# Mutating a minibinder against a DUF5655 protein from Devosia

The surface that the binder covered on its target, a DUF5655 domain-containing protein from Devosia, was made up of several β-strands, a short helical stretch and neighbouring loops. It presented a mixture of aromatic, aliphatic, polar and charged side chains.

Target sequence: MKRRRETTADAFLAPYPDARKIYPAIARAVAALEGVTVKVQKSQIGFSRAHPFAAVWVPEMQLRRPAAPLVLSVFLRHRDPSPRWTEIVEPAPGRFTHHLELNAPADADAEVTRWLKSAWDAAE

The starting design was a helical minibinder of 63 residues: MTKEQIKEFIKLLKKMAKDNNTDPADVTDIIYEFAEKNGLGSSDEERLLFYLFHDFMRWLDNQ

Backbone model:
Amino acid sequence: MKRRRETTADAFLAPYPDARKIYPAIARAVAALEGVTVKVQKSQIGFSRAHPFAAVWVPEMQLRRPAAPLVLSVFLRHRDPSPRWTEIVEPAPGRFTHHLELNAPADADAEVTRWLKSAWDAAE
Amino acid sequence: MTKEQIKEFIKLLKKMAKDNNTDPADVTDIIYEFAEKNGLGSSDEERLLFYLFHDFMRWLDNQ
């Protein structure tokens, strides 16, 4: 019986072809990490171990003037000094969300993989 | 954004969470209304509000 198993990352991204082209690179980087739960939510796709460590969201879904087709948010216990981050916010003391605008699959590079690993390490 | 504007925005996010108002289209309208009311019309300012909203949605999922 085949009816309710299609609420997936593919379904979430189906209206957003540019985001859909980029997301597999992030998904592959996350898939290399152990014990990850992928949650497709109303406005983002979240990645968790015991705690959330990253998410992706689609600016076109909400912003009038989206600057990028996909944003990766990485949750670290420190403020990473890289100038590459689009925005870093501290929503709770000692908790830093790093937002990275992704424009192409190649933007999900070795540096992004290292950041995801660091966030995953902190999320146990 | 001023410290006062950030505090007011956090109150707005808490109210949306309390009211279970998580439909992306409705939330988007509320956030843009806040931005307009507070003179936060630049692309960078709008983007910051939505970055903060997405951080808050993660926290809601952990409640």

Every structure and every effect on binding described here was computed rather than measured. Each candidate carried one mutation and was compared with the current lead, the best design up to that point.

## Candidate 1: R58I

Isoleucine replaced Arg58 in the binder's third helix. The arginine had no assignable partners, because the starting design could not be placed reliably on the target.

The result was a large predicted gain, and R58I was carried forward. Ile58 rested against the target's Pro52 and Ala55, a nonpolar spot that probably suited a compact hydrocarbon better than a long, charged side chain.

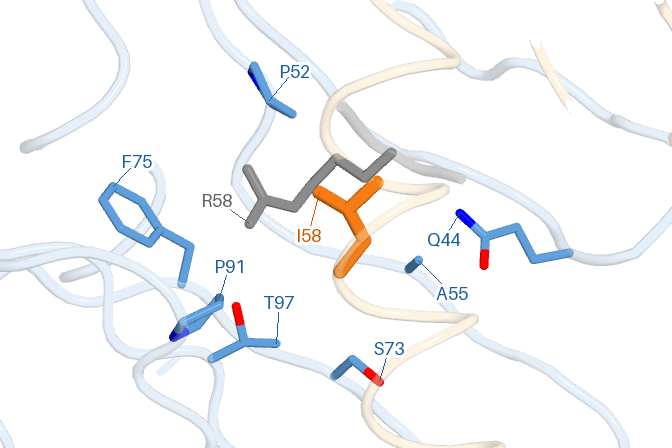
R58I near the target's Pro52, Ala55 and Phe75, with the old side chain in gray, the new one in orange and target residues in blue. The close-ups each come from a single predicted structure, whose polar contacts are dashed; a bond that most other predictions lack is treated as absent in the text.

## Candidate 2: E46D

The binder's Glu46, in helix 3, formed a salt bridge with the target's Arg65. Shortening it to aspartate brought a large predicted loss, and the current lead stood.

No dependable binding mode remained. Aspartate keeps the charge but is one methylene shorter, so the reach of the carboxylate probably mattered.

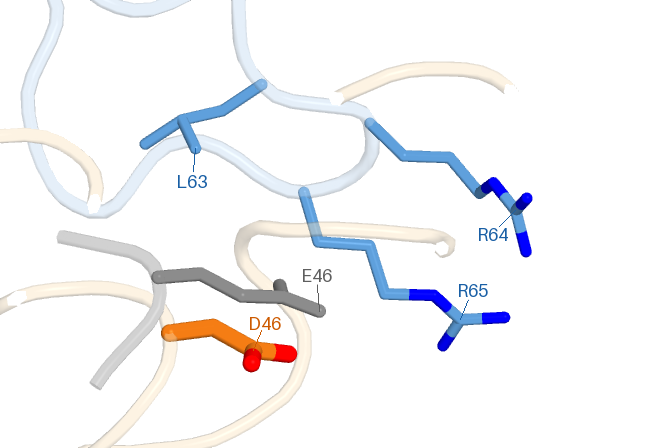
E46D beside the target's Leu63, Arg64 and Arg65.

## Candidate 3: S42E

Ser42, in a binder loop, only grazed the target's Arg65. Glutamate in its place gave a predicted loss and was dropped.

Glu42 also merely brushed that arginine, so a nearby opposite charge did not ensure a salt bridge. Elsewhere, binder Glu46 gained one with target Arg64, while binder Asp61 lost a backbone hydrogen bond to target Lys39. That exchange did not clearly explain the outcome.

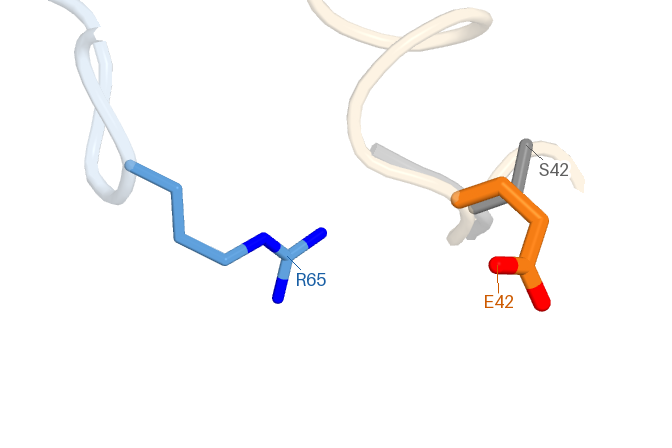
S42E with the target's Arg65.

## Candidate 4: H54V

Valine replaced His54 in binder helix 3, which had lain against the target's Ser43 and Trp57 and hydrogen-bonded to its Gln44 and Gln62. A large predicted gain followed, and the design carrying R58I and H54V became the current lead.

Val54 touched only the tryptophan, but the wider interface rearranged. Binder Asp23 gained a salt bridge with target Lys42, binder Val27 met target Gln62, and binder Thr28 exchanged a hydrogen bond to that glutamine for one to the backbone of target Met61. The binder's Pro24 and Arg47 left the target's Lys42 and Leu63, respectively. A small nonpolar residue may have let the binder settle more favorably, outweighing the histidine's hydrogen bonds.

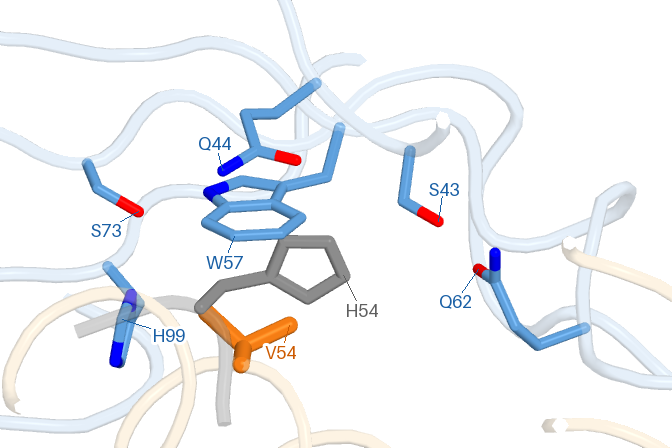
H54V among the target's Ser43, Gln44, Trp57 and Gln62.

## Candidate 5: Y32L

Tyr32, in binder helix 2, leaned on the target's Leu63 and Arg64 and hydrogen-bonded to the latter's backbone. With leucine there, the predicted loss was large, so the tyrosine stayed.

The binder's position became uncertain. Leucine has neither a broad ring nor a hydroxyl, and the absence of either could have been responsible.

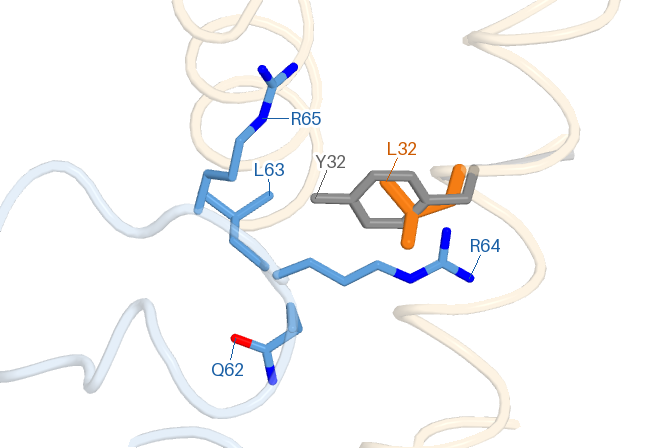
Y32L laid onto the earlier design's pose, near the target's Leu63 and Arg64.

## Candidate 6: D23N

The binder's loop residue Asp23, salt-bridged to the target's Lys42, became its neutral counterpart, asparagine. Predicted binding was essentially unchanged, and the current lead was retained.

Asn23 made only glancing contact with the lysine, and binder Asp55 came away from target Val89. The ion pair apparently contributed little, as is common where water competes for charged groups.

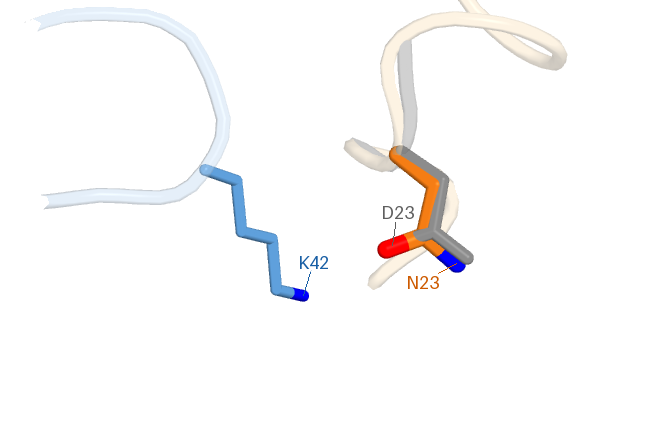
D23N next to the target's Lys42.

## Candidate 7: V27Q

Val27, in binder helix 2, sat against the target's Gln62. Mutating it to glutamine caused a large predicted loss, and the candidate was discarded.

No convincing complex emerged. A longer, polar side chain may have been hard to accommodate where valine had fitted, even though the partner was itself polar.

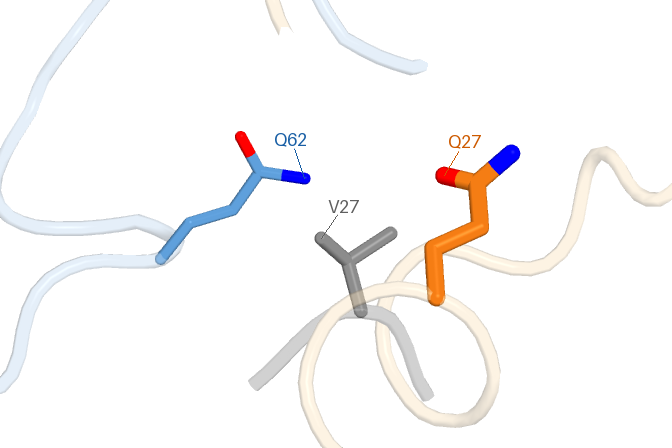
V27Q with the target's Gln62.

## Candidate 8: I58Y

In the current lead, Ile58 of binder helix 3 now contacted the target's Trp57 and Phe75. Tyrosine here produced a large predicted loss, and isoleucine was kept.

The variant had no well-defined placement. Since arginine had also fared poorly, the site seemed to prefer a moderately sized nonpolar group to a large one with a polar tip.

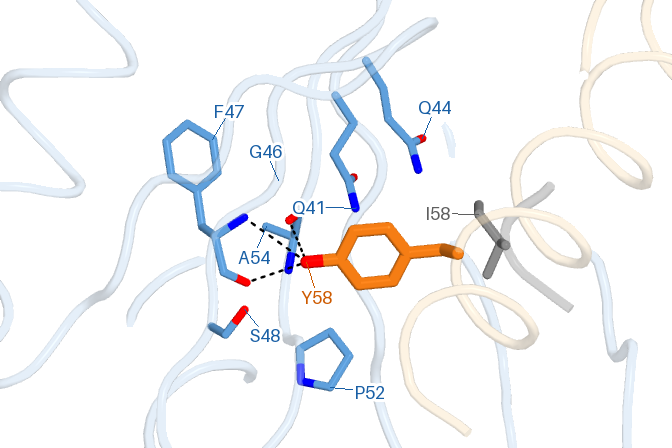
I58Y near the target's Gln41, Gln44, Phe47 and Pro52.

## Candidate 9: G41T

Gly41, in a binder loop, hydrogen-bonded through its backbone to the target's Arg65. Threonine yielded neither a predicted gain nor a loss and was not adopted.

Thr41 kept the bond, although binder Asp55 lost contact with target Val89. The mutation was probably tolerated because a main-chain interaction needs no particular side chain.

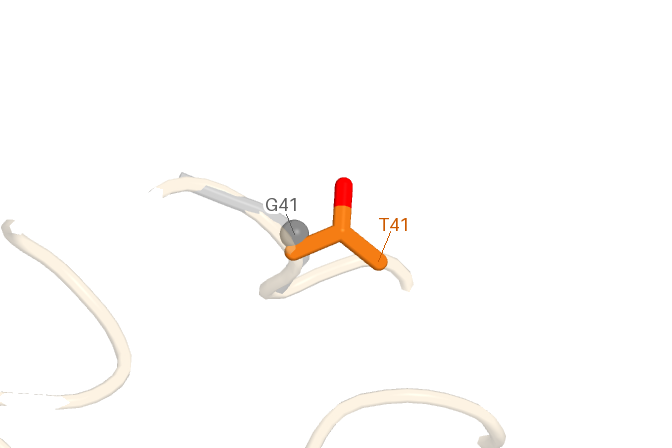
G41T, with no target residue close enough to be drawn.

## Candidate 10: Y51I

Tyr51, in binder helix 3, covered the target's Val71, Thr86 and His99 and hydrogen-bonded to its Glu101. Isoleucine was rejected after a large predicted loss.

Ile51 touched the target's Trp57, Glu87 and His99, with no hydrogen bond. A close approach of like charges, binder Asp55 and target Glu87, also disappeared, but this did not compensate. The target's strands probably favored tyrosine's flat ring and hydroxyl.

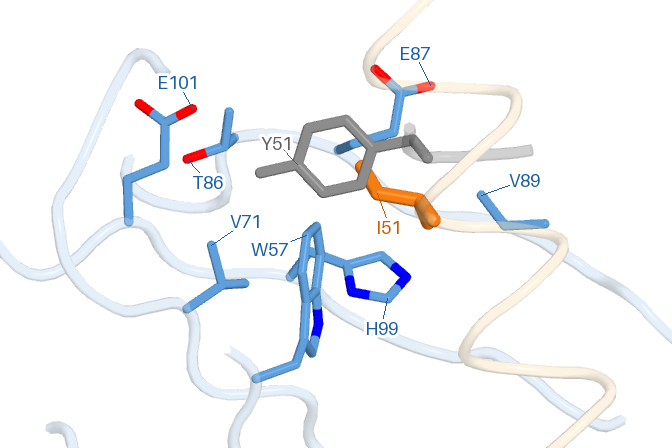
Y51I among the target's Trp57, Val71, Glu87, His99 and Glu101.

## Candidate 11: Y51R

Arginine was next substituted for binder Tyr51, whose partners on the target were Val71, Thr86, His99 and Glu101. The predicted loss was large, leaving the current lead in place.

Although arginine could in principle have paired with the glutamate, no reliable arrangement was found. As with isoleucine, the likely problem was giving up a rigid ring that supplied packing and a hydrogen bond together.

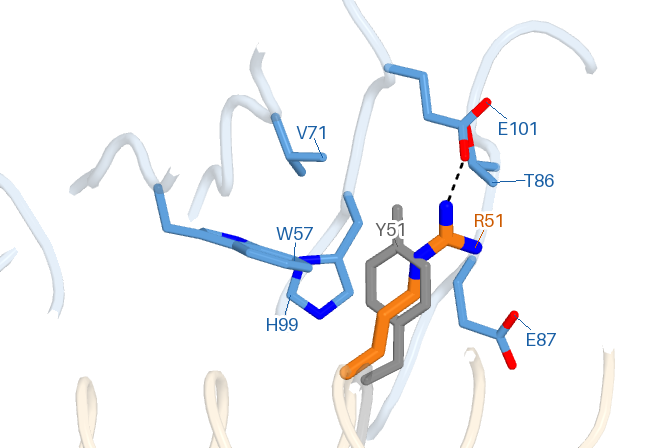
Y51R facing the target's Val71, Thr86, His99 and Glu101.

## Candidate 12: F53A

Phe53, in binder helix 3, lay against the target's Ser43, Trp57 and Gln62. Trimming it to alanine led to a predicted loss, and the ring was retained.

Ala53 had no lasting contact with the target. The binder's Met57 and Pro24 picked up the target's Ser43 and Lys42, respectively, while binder Thr22 lost its hydrogen bond to that lysine. The new contacts presumably could not replace the surface the ring had buried.

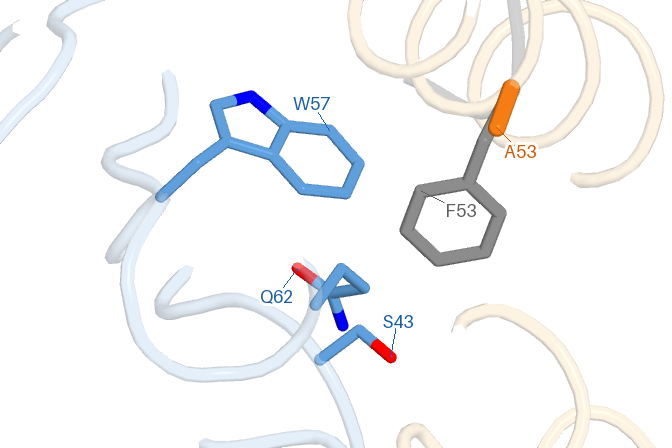
F53A beside the target's Ser43, Trp57 and Gln62.

## Candidate 13: T28S

Thr28, in binder helix 2, touched the target's Gln62 and hydrogen-bonded to the target backbone at Met61 and Gln62. Serine left the prediction about level and was not carried forward.

Ser28 preserved the interactions with the glutamine but lost the bond to the methionine, and binder Pro24 gained contact with target Lys42. Threonine's methyl group appeared dispensable.

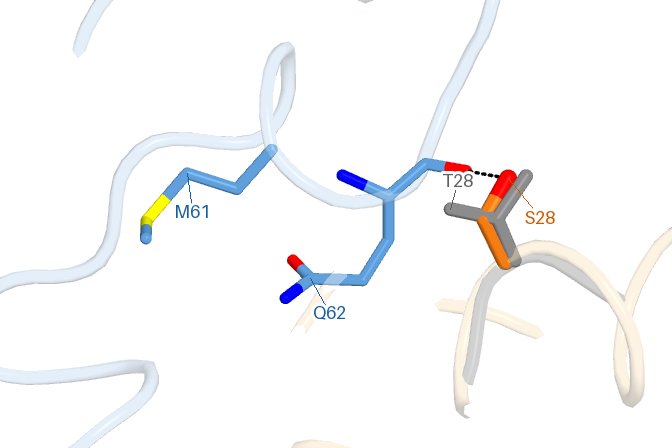
T28S with the target's Met61 and Gln62.

## Candidate 14: E46G

Glycine replaced Glu46 in binder helix 3, the salt-bridge partner of the target's Arg65. This candidate showed a large predicted loss and was set aside.

The binder could no longer be positioned with confidence. Glycine can destabilize a helix, but the aspartate result suggested a shared cause: neither residue could put a carboxylate where glutamate had.

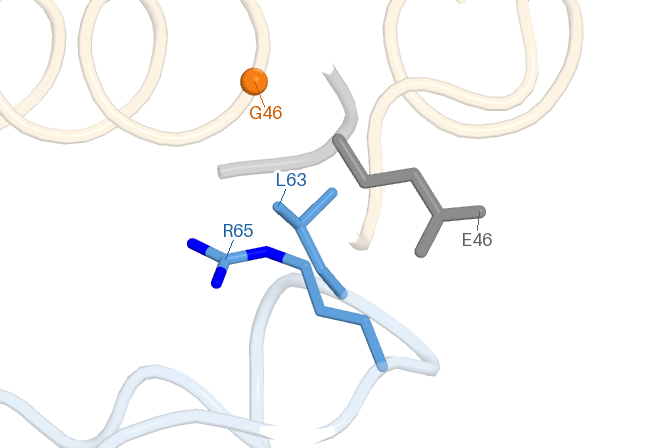
E46G near the target's Leu63 and Arg65.

## Candidate 15: F50L

Phe50, in binder helix 3, nestled among the target's Pro59, Gln62 and Leu63. A large predicted loss accompanied the change to leucine, which was not kept.

Leu50 reached the same residues and also target Trp57. However, binder Tyr51 moved from the target's Val71 to its Trp57 and Glu87, binder Phe53 left that tryptophan, and binder Thr28 lost its bond to the backbone of target Met61. The ring's shape may have held the surrounding interface in register.

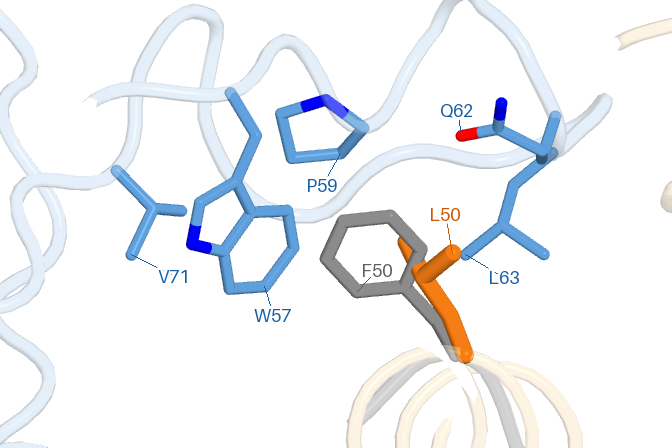
F50L among the target's Trp57, Pro59, Gln62 and Leu63.

## Candidate 16: F50E

The binder's Phe50, in contact with the target's Pro59, Gln62 and Leu63, was then changed to glutamate. The outcome was a large predicted loss, and the current lead held.

The binder shifted, with Glu50 touching target Leu63 and forming a salt bridge with target Arg65. Binder Arg47 also paired with target Glu87, but the binder's Asp23, Pro24 and Val27 all lost contacts. The new ion pairs apparently could not make up for taking a ring out of a largely nonpolar patch.

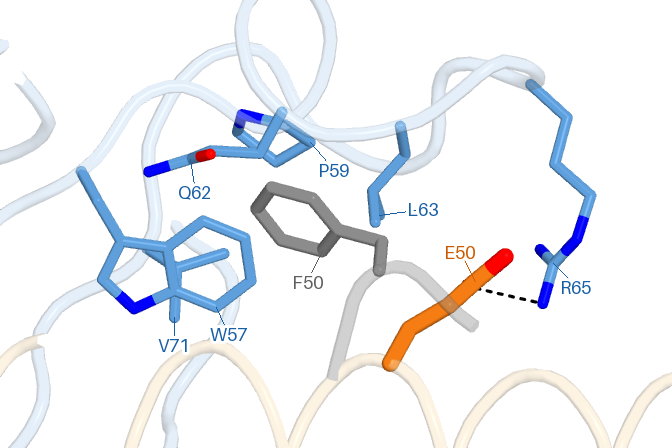
F50E with the target's Pro59, Gln62, Leu63 and Arg65.

## Candidate 17: T28Q

Glutamine took the place of binder Thr28, which had bonded to the target backbone at Met61 and Gln62 and rested on the latter. It made no appreciable difference to predicted binding, so threonine remained.

Gln28 still lay against target Gln62 without those hydrogen bonds, and binder Pro24 met target Lys42. Together with the serine result, this suggested that the bonds were not essential.

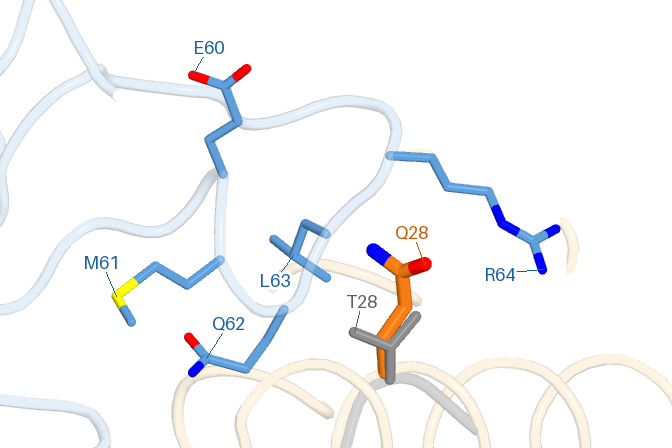
T28Q alongside the target's Met61, Gln62 and Leu63.

## Candidate 18: F50I

This mutation put isoleucine at binder position 50, where phenylalanine had engaged the target's Pro59, Gln62 and Leu63. It incurred a large predicted loss and was dropped.

There was no trustworthy complex to inspect. With leucine, glutamate and isoleucine all falling short, the position seemed to need the size and flatness of a ring as well as hydrophobicity.

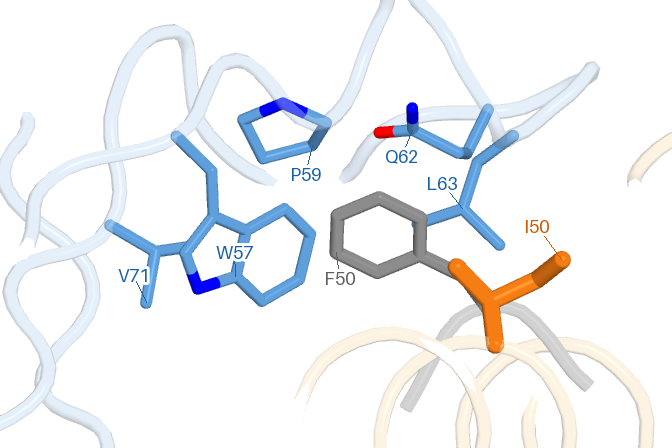
F50I near the target's Trp57, Pro59, Gln62 and Leu63.

## Candidate 19: T28Y

Binder Thr28, with its contacts to the target's Met61 and Gln62, was mutated to tyrosine. The predicted loss was large, and the current lead was unchanged.

Tyr28 spread over the target's Gln62, Leu63 and Arg64 and hydrogen-bonded to the arginine. Meanwhile, target Lys42 lost its polar links to the binder's Thr22 and Asp23, though it gained contact with binder Pro24. Because serine and glutamine had been tolerated, the rigid bulk of tyrosine was the likely cause, perhaps by displacing the nearby binder loop.

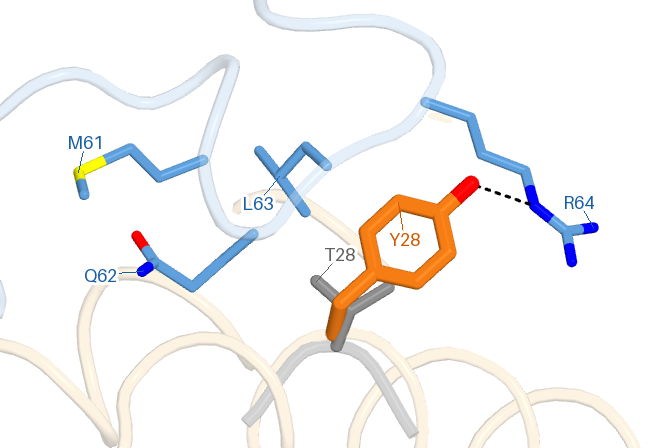
T28Y beside the target's Met61, Gln62, Leu63 and Arg64.

## The final design

The best design overall was candidate 4, carrying R58I and H54V: MTKEQIKEFIKLLKKMAKDNNTDPADVTDIIYEFAEKNGLGSSDEERLLFYLFVDFMIWLDNQ

It represented a large predicted gain over the start, and its interface was modelled with confidence.

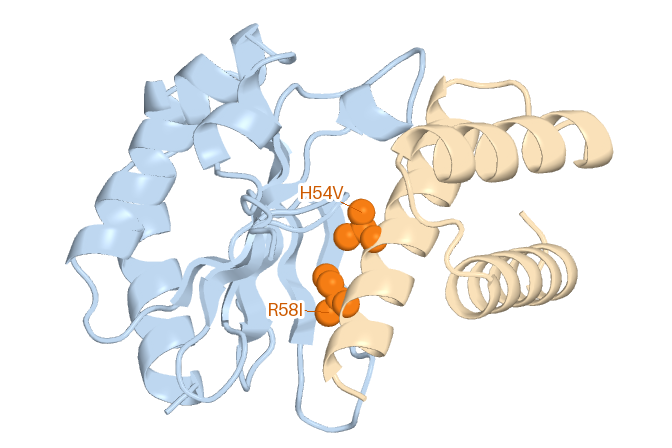
The whole final complex, with the target in pale blue, the binder in pale orange and the R58I and H54V side chains as orange spheres.

## What this target wanted from a binder

The predictions favored an interface carried mainly by binder helix 3, with compact nonpolar residues and aromatic rings in distinct places. The binder's Val54 and Ile58 suited the surface at target Trp57, with the isoleucine also reaching target Phe75. Rings were preferred at binder Phe50, against the target's Pro59, Gln62 and Leu63; at binder Tyr51, lying across the strands and bonding to target Glu101; and, less strongly, at binder Phe53.

Around this core, the predictions favored the full reach of binder Glu46 toward target Arg65, a small nonpolar Val27 on the binder against target Gln62, and binder Tyr32 along the target's Leu63 and Arg64. The binder had more latitude at positions 23, 28 and 41, where D23N, T28S, T28Q and G41T changed little.

On this computed evidence, the binder changes to avoid were replacing the interface rings, shortening Glu46, placing larger polar side chains at 27, 54 or 58, and introducing tyrosine at 28 or glutamate at 42. Several candidates gained salt bridges or hydrogen bonds and still lost predicted binding, which suggested that such bonds were no substitute for side chains that fitted the shape of this surface.